# Fitting a nanobody to an HxlR-type helix-turn-helix protein

This site asks a binder to cover exposed hydrophobic side chains while accommodating the charges among them. An arginine and a glutamate lie near phenylalanine, valine and isoleucine, and stripping water from a charge is costly unless a partner replaces it. The target is an HTH hxlR-type domain-containing protein from Flavobacteriaceae, and the binder is a nanobody. All structures and binding outcomes here are computed predictions, not experimental measurements.

Target sequence: MKELLEKKACESKLGAIDDALYAIGGKWKLKIIIALKEGNKRFNELQRALDISARMLSRELKDLELNGFVERKVYTDTPVIIEYELTDYSNSLSDILEALSSWGIKHRKKLIEERS

Starting nanobody: EVQLVESGGGLVQAGGSLRLSCAASGSTVSDSDTGWYRQAPGKQRVVVASILRKGTLRYSNSVKGRFTISRDNAKNTVYLQMNSLKPEDTAVYYCWLADEEAEFYWGQGTQVTVSS

Modelled complex:
């Protein structure tokens, strides 16, 4: 009764975390989003900013597009220009980025203090 | 290595039609932004038609309603159907492709000459 609902809530939370990690997990996706918060960027600008290989960047950008966080903007004037832009949906990640950054700062301080 | 081979150009009288073909190898047309630009003698290159990887079609105002861009994914080929040709359409026509890494490629071009 109550125990079954609590077990179901735990299994649901694991599923929700799996969905989140599928969408934004890994070394690069959140860093790409942070870099694009500075403004739209071309592929090579992102590659230089993040020191990421072209193959990995193209894969990560494709995943971010499919999950609705990034859009490939193609301007077919003369010359043709391609930029990557954050979607409005990417704003849903703002609290996550802040929490992760804040926790990362605290964790780094803990590791430095343990070495000293 | 990405290669683009244009064909289908030639001499045609005003009001006539031509179909240009662009056979691609080393990249997949359906995963790419593709299009055509042209360069008339003494003029700069200008984009005339584009088919983006998600299927969006774009045309310059000078060719809208007269030219139709399409692709055949099974043949990995982009087409430009040119109807109601005018002497002003005389140019070298180049196929262009931007791959998933936003790298641009173009072919050797095909001459289109429209006589009055």

Numbering runs sequentially along each chain and follows no antibody scheme. Every substitution is in the nanobody, and the starting design serves as the current lead until a variant improves on it.

## CDR2 and the target's charged patch

The first variant combines R53W and R58Y in CDR2. Binder R53 forms a salt bridge with target E65 and lies against target R72 despite their like charges. Binder R58 hydrogen-bonds to the target's V74 backbone and rests on T76. The pair is computed to be strongly unfavorable. No reliable binding geometry emerges, perhaps because rigid aromatic rings cannot reproduce the polar contacts of flexible arginines.

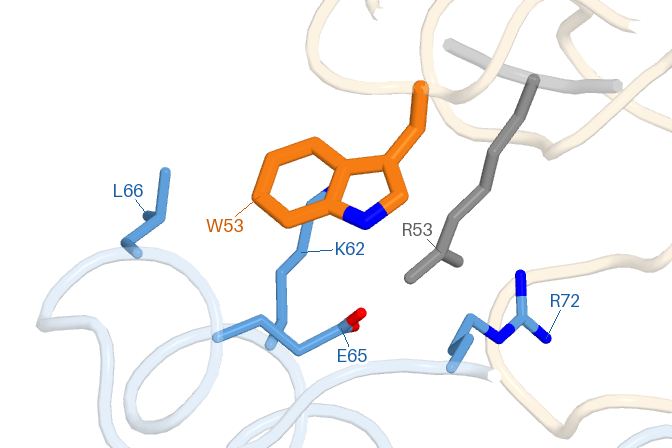
R53W is shown with the old side chain in gray, the new one in orange, and target K62, E65, L66 and R72 in blue. Here and below, any dashes link polar atoms that lie close in one sampled model; the description keeps to bonds found in a majority of the models.

R53Q removes the charge facing target E65 and R72, while E101V shortens a CDR3 side chain lying against target F43 and A54. This variant is a poorer predicted binder. Its placement is uncertain, so a lost salt bridge and reduced reach are only candidate explanations.

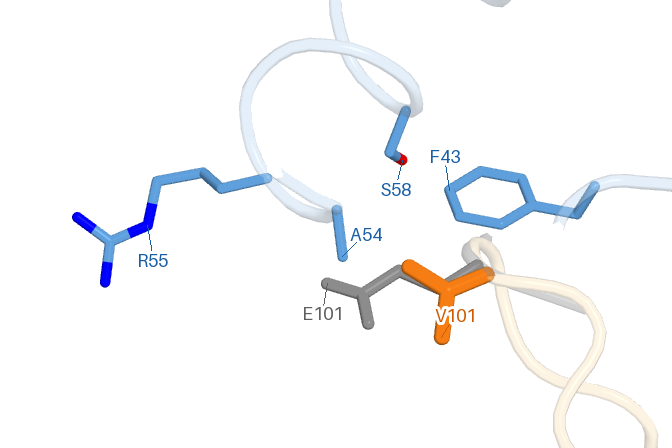
E101V is shown with target F43, A54, R55 and S58.

L52Y enlarges the leucine touching target V74, and R53N puts a short amide in place of the arginine paired with target E65. Together they are predicted to weaken binding greatly. The complex is poorly defined, and either crowding at 52 or lost charge and length at 53 could contribute.

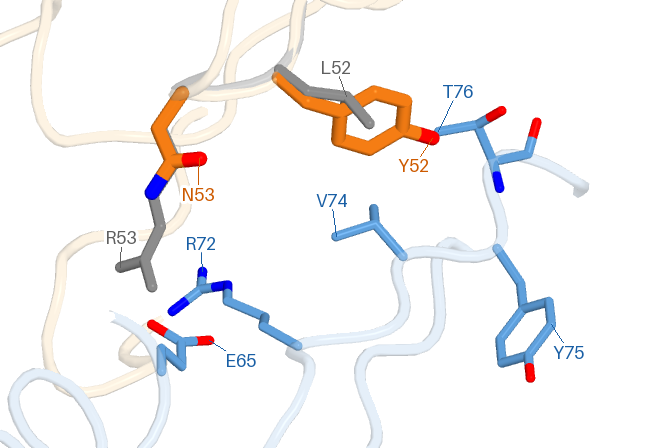
L52Y and R53N are overlaid on the current lead's pose, near target E65, R72, V74 and T76.

K54R alters a CDR2 lysine with no consistent target contact, and R58Q replaces the arginine touching target V74 and T76. Predicted binding is essentially unchanged, and neither substitution is kept. Binder R54 only grazes target E65 and L66, while Q58 hydrogen-bonds to target T76. One hydrogen bond may be standing in for another, suggesting some latitude at binder position 58.

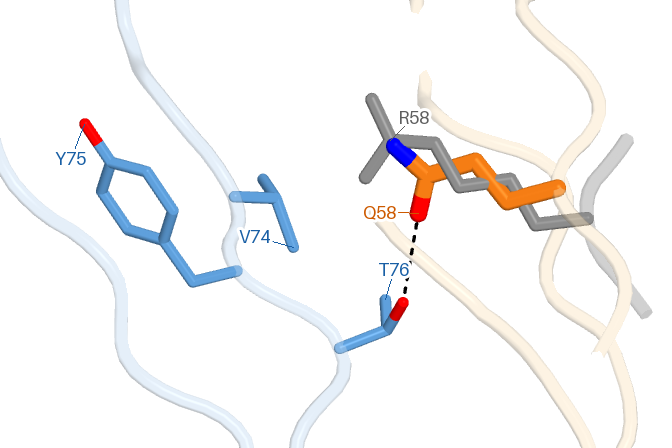
R58Q is shown beside target V74, Y75 and T76.

## The CDR loops around target R72 and F43

In CDR3, A98R replaces an alanine that brushes target R72 and I82, and E101S trims the side chain against target F43 and A54. The calculation strongly disfavors this variant and gives it no dependable orientation. A bulky cation near target R72 is a plausible liability, as is reduced coverage of F43.

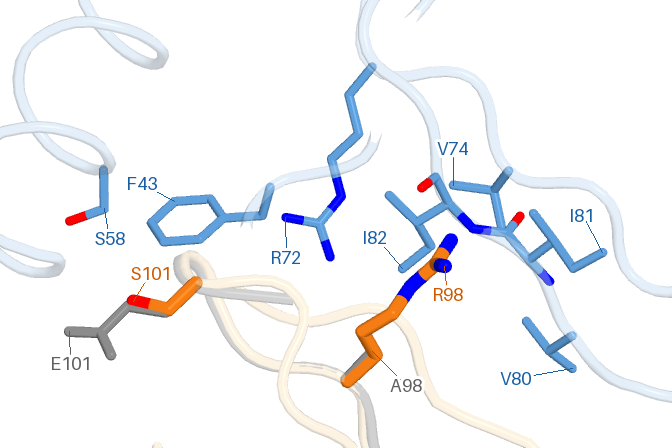
A98R and E101S are overlaid on the current lead's pose, near target F43, S58, R72 and I82.

D33E lengthens the CDR1 aspartate that forms a salt bridge with target R72, and R53H replaces the arginine beside that same residue. The result is a much poorer predicted binder, with no trustworthy contacts to inspect. Glutamate preserves the charge at 33, so any harm there would probably be geometric, but histidine could also account for the result.

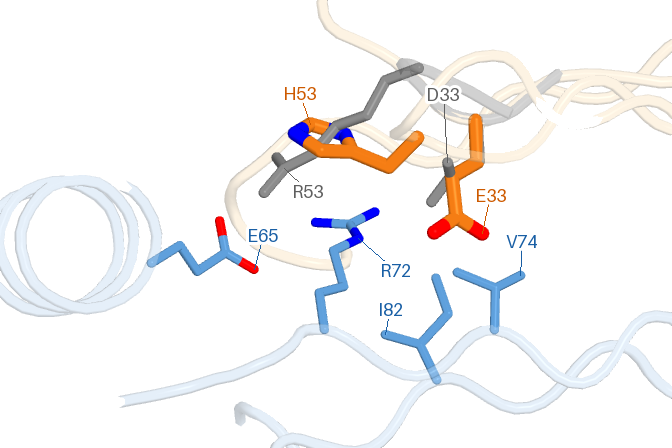
D33E and R53H are overlaid on the current lead's pose, near target E65, R72, V74 and I82.

L52S shrinks the leucine on target V74, while F104Y adds a hydroxyl to the CDR3 ring on target V80 and I82. Binding is predicted to weaken sharply. The nanobody cannot be placed with confidence, though both substitutions bring polar groups to nonpolar contacts, which may be costly.

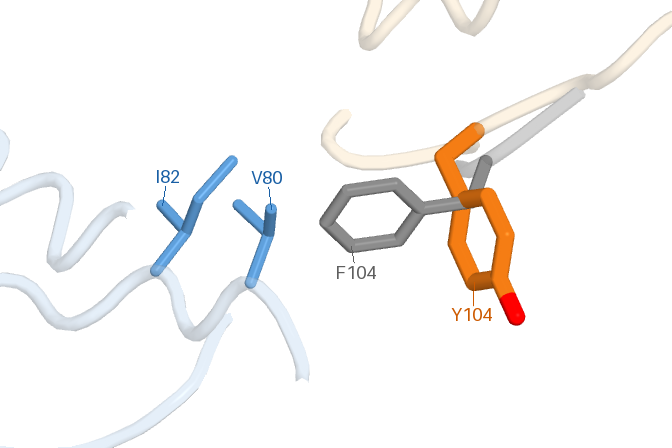
F104Y is overlaid on the current lead's pose, beside target V80 and I82.

E101D and F104D put aspartates at two CDR3 positions, the first touching target F43 and A54 and the second V80 and I82. This combination is computed to be highly unfavorable. It yields no clear docking arrangement, possibly because aspartate offers little hydrocarbon for packing and holds its charge near the backbone.

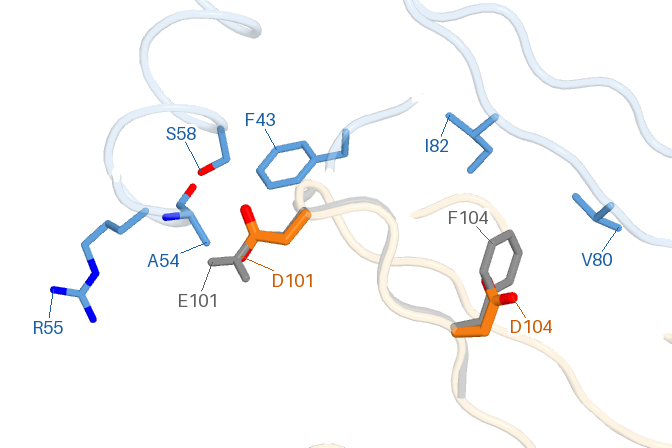
E101D and F104D are overlaid on the current lead's pose, near target F43, A54, V80 and I82.

D33E now comes with R53T, altering the binder's salt-bridge partners for target R72 and E65, respectively. The variant is heavily disfavored by the calculation, and its binding mode is unresolved. Threonine lacks arginine's reach and charge, but its effect cannot be separated from that of the longer acid.

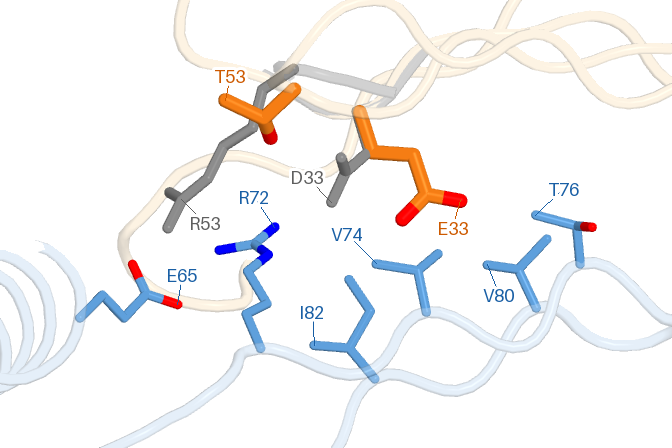
D33E and R53T are overlaid on the current lead's pose, near target E65, R72 and V74.

D33N neutralizes the partner of target R72, while R53K keeps a positive charge at the position facing target E65. These conservative substitutions are predicted to weaken binding severely. No convincing complex forms in the model. The acid at 33 may be needed, or lysine may be a poor substitute for arginine's flat guanidinium group.

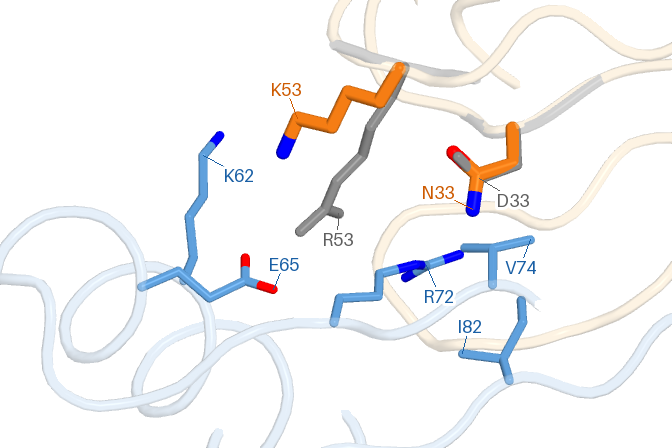
D33N and R53K are overlaid on the current lead's pose, near target K62, E65, R72 and V74.

D33V makes the partner of target R72 nonpolar, and E101G removes the side chain on target F43 and A54. This is a far poorer predicted binder, with no settled position on the target. Losing a salt bridge, losing packing and loosening CDR3 are all possible causes.

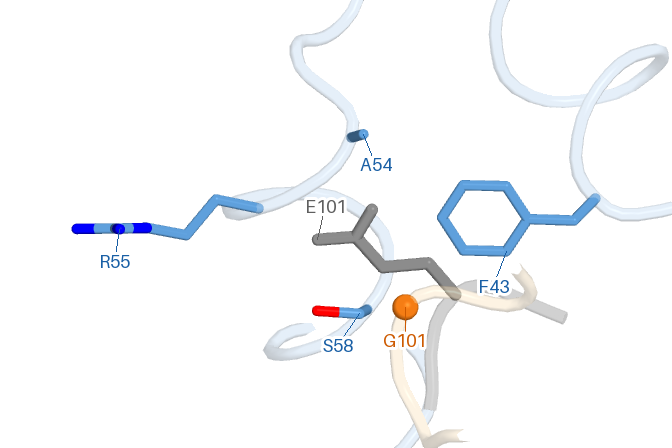
E101G is overlaid on the current lead's pose, near target F43, A54, R55 and S58.

S50N changes the CDR2 serine resting on target T76, and E101Y puts an aromatic ring where glutamate meets target F43 and A54. The pair is computed to be favorable, and this variant becomes the current lead. Binder N50 hydrogen-bonds to target T76, while Y101 covers target F43, A54 and now S58. Elsewhere, framework Y37 gains a hydrogen bond to the target's T76 backbone, and binder E100 and F104 pick up contacts with target S58 and I81, respectively. A ring probably suits this largely nonpolar helical surface better than a carboxylate, although N50 may share the credit.

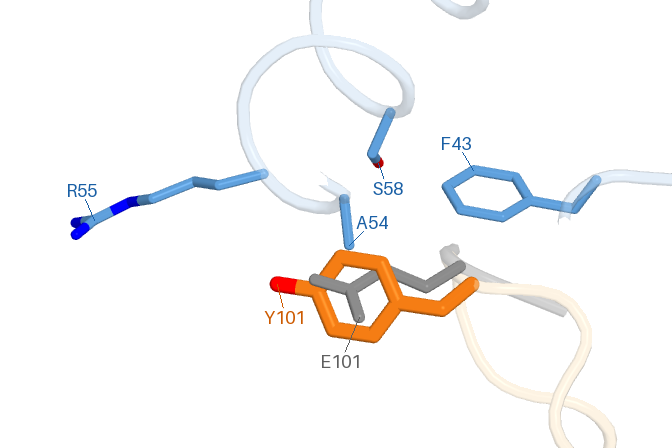
E101Y is shown with target F43, A54, R55 and S58.

On this background, R53Y replaces the arginine contacting target E65 and R72, and A98L enlarges an alanine that now makes a backbone hydrogen bond with target R72. The calculation disfavors the variant by a wide margin. Its geometry is uncertain, but leucine may crowd the space near target R72, and tyrosine cannot supply arginine's charge.

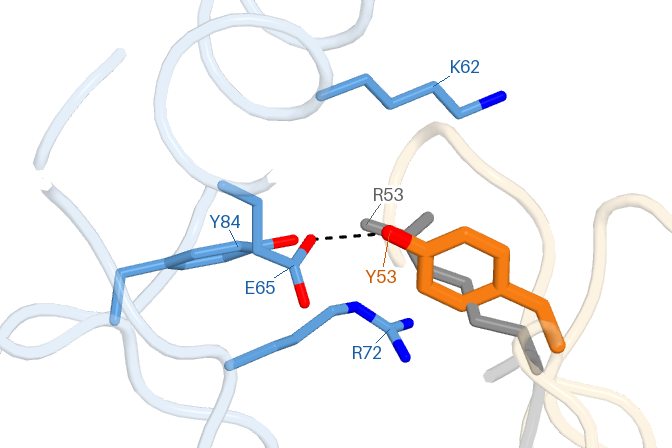
R53Y is shown with target K62, E65, R72 and Y84.

D33F replaces the aspartate that pairs with target R72 and now also touches V74. Alongside it, Y101W enlarges the ring on target F43, A54 and S58. Binding is predicted to weaken greatly, and no reliable arrangement is found. The missing carboxylate could be explanation enough, so this says little about tryptophan alone.

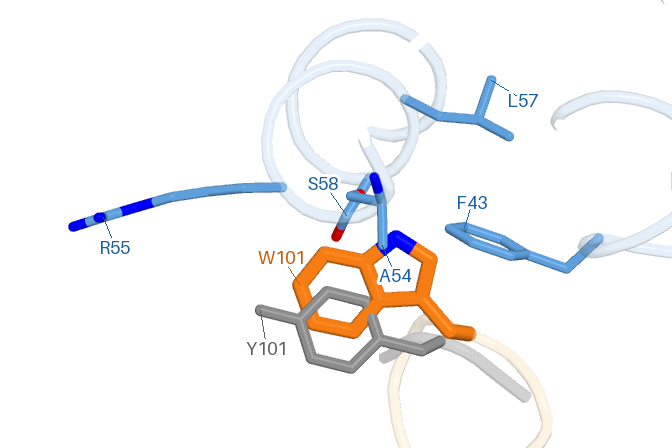
Y101W is overlaid on the current lead's pose, near target F43, A54, R55, L57 and S58.

## CDR2 and CDR3 along the target's strands

T56I changes a CDR2 residue with no persistent target contact, and A102D adds a carboxylate to the CDR3 alanine touching target I82. The variant is a better predicted binder, and both substitutions pass into the current lead. Binder I56 still has no steady partner. D102, however, forms a salt bridge with target R72, hydrogen-bonds to target Y84, and nestles against target F43, I82 and Y84.

That makes D102 the likelier contributor, since its charge finds polar partners within a hydrophobic setting, though it is not tested alone. The gain comes despite the loss of binder D33's contact with target V74, R53's salt bridge with target E65, and A98's backbone hydrogen bond with target R72.

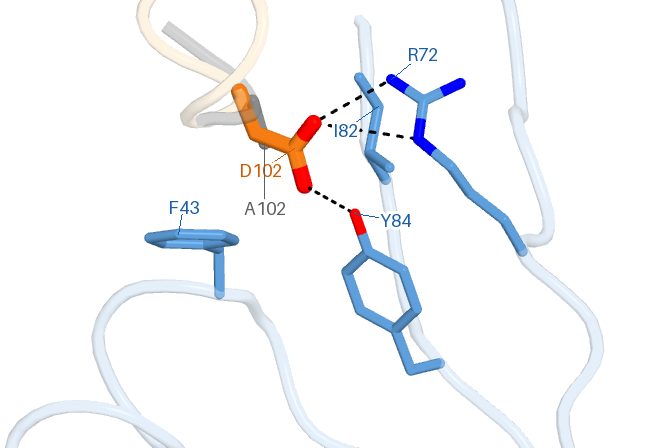
A102D is shown with target F43, R72, I82 and Y84.

R53H and F104Y are next tried together. In the current lead, binder R53 lies against target R72, and F104 against target V80 and I82. The combination is computed to be strongly unfavorable. Yet H53 hydrogen-bonds to target R72, and Y104 keeps its packing while adding a hydrogen bond to the target's V80 backbone. These contacts do not explain the decline.

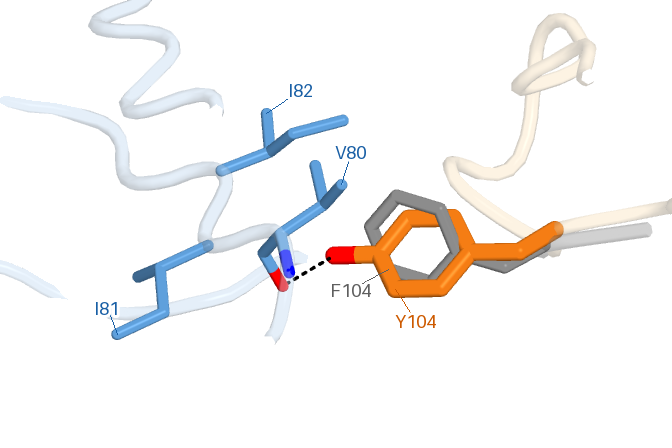
F104Y is shown beside target V80, I81 and I82.

R53E reverses the charge beside target R72, and A98P replaces an alanine that only skims target I82. This variant is predicted to weaken binding. Binder E53 does form a salt bridge with target R72, P98 sits against target I82, and D33 regains target V74. However, framework R45 loses its backbone hydrogen bond with target T78, and N50 loses its hydrogen bond to target T76. The local gains may come at the expense of the fit along that target loop.

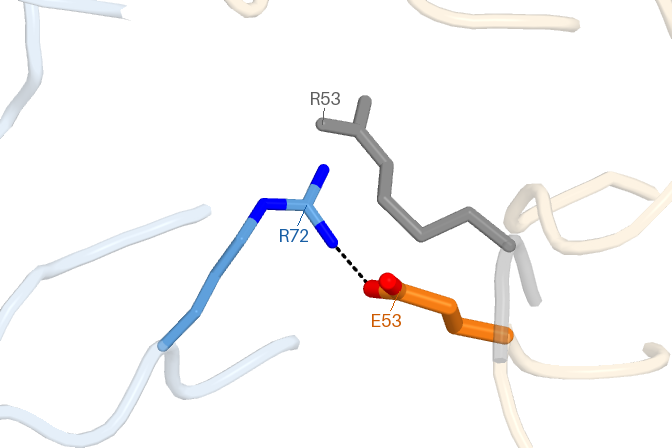
R53E is shown beside target R72.

Y101F removes the hydroxyl from the ring now contacting target F43, A54, R55 and S58, while F104E replaces the ring on target V80 and I82 with an acid. The pair is favored by the calculation and is carried forward. F101 retains the same partners, suggesting that the hydroxyl is dispensable. E104 touches only target V80, and binder Y37 loses a hydrogen bond to the target's D77 backbone, so the contacts offer no clear reason for the improvement.

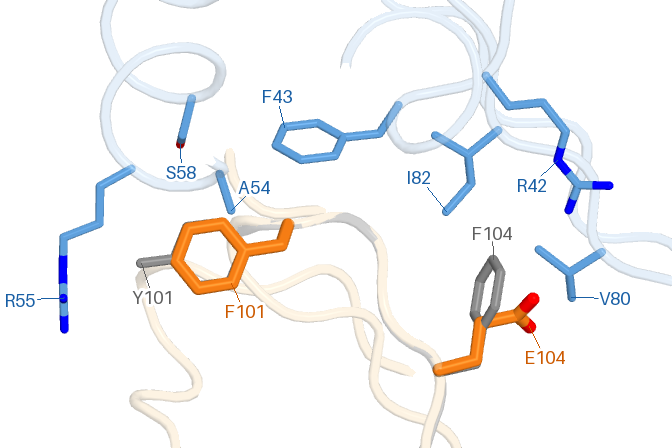
Y101F and F104E are shown with target R42, F43, A54, R55, S58, V80 and I82.

## The whole interface

The best design overall carries S50N, T56I, E101F, A102D and F104E relative to the start. It is a much better predicted binder than the starting nanobody, and its interface is modelled with confidence.

Final nanobody: EVQLVESGGGLVQAGGSLRLSCAASGSTVSDSDTGWYRQAPGKQRVVVANILRKGILRYSNSVKGRFTISRDNAKNTVYLQMNSLKPEDTAVYYCWLADEFDEEYWGQGTQVTVSS

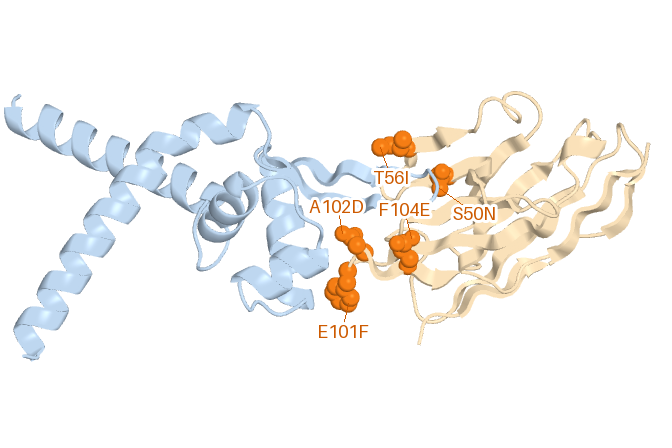
The final complex is shown with the target in pale blue, the binder in pale orange, and side chains that differ from the start as orange spheres.

The predictions favor a binder organized around target R72, with aspartates at binder positions 33 and 102 sharing its charge and D102 also bonding to target Y84. They favor keeping binder R53 as well, although its role is unclear: it sits beside a like charge, and binder K54 ends up supplying the salt bridge to target E65. Every variant replacing D33 or R53 is disfavored, even with conservative chemistry, though each carries a second substitution.

On the helical patch around target F43 and A54, the favored designs place phenylalanine or tyrosine at binder position 101. Along the target stretch from V74 to V80, they combine hydrogen bonds from binder Y37, R45, N50 and R58 with packing from V47, L52 and W96. Binder position 58 appears to accept glutamine, and 104 need not be aromatic, since glutamate serves there alongside F101.

With the caution that paired substitutions require, the predictions argue against small residues or tryptophan at binder position 101, tyrosine or aspartate at 104, and replacing L52 or A98. They also give no reason to trust an added hydrogen bond or salt bridge on its own, without checking how the rest of the interface responds.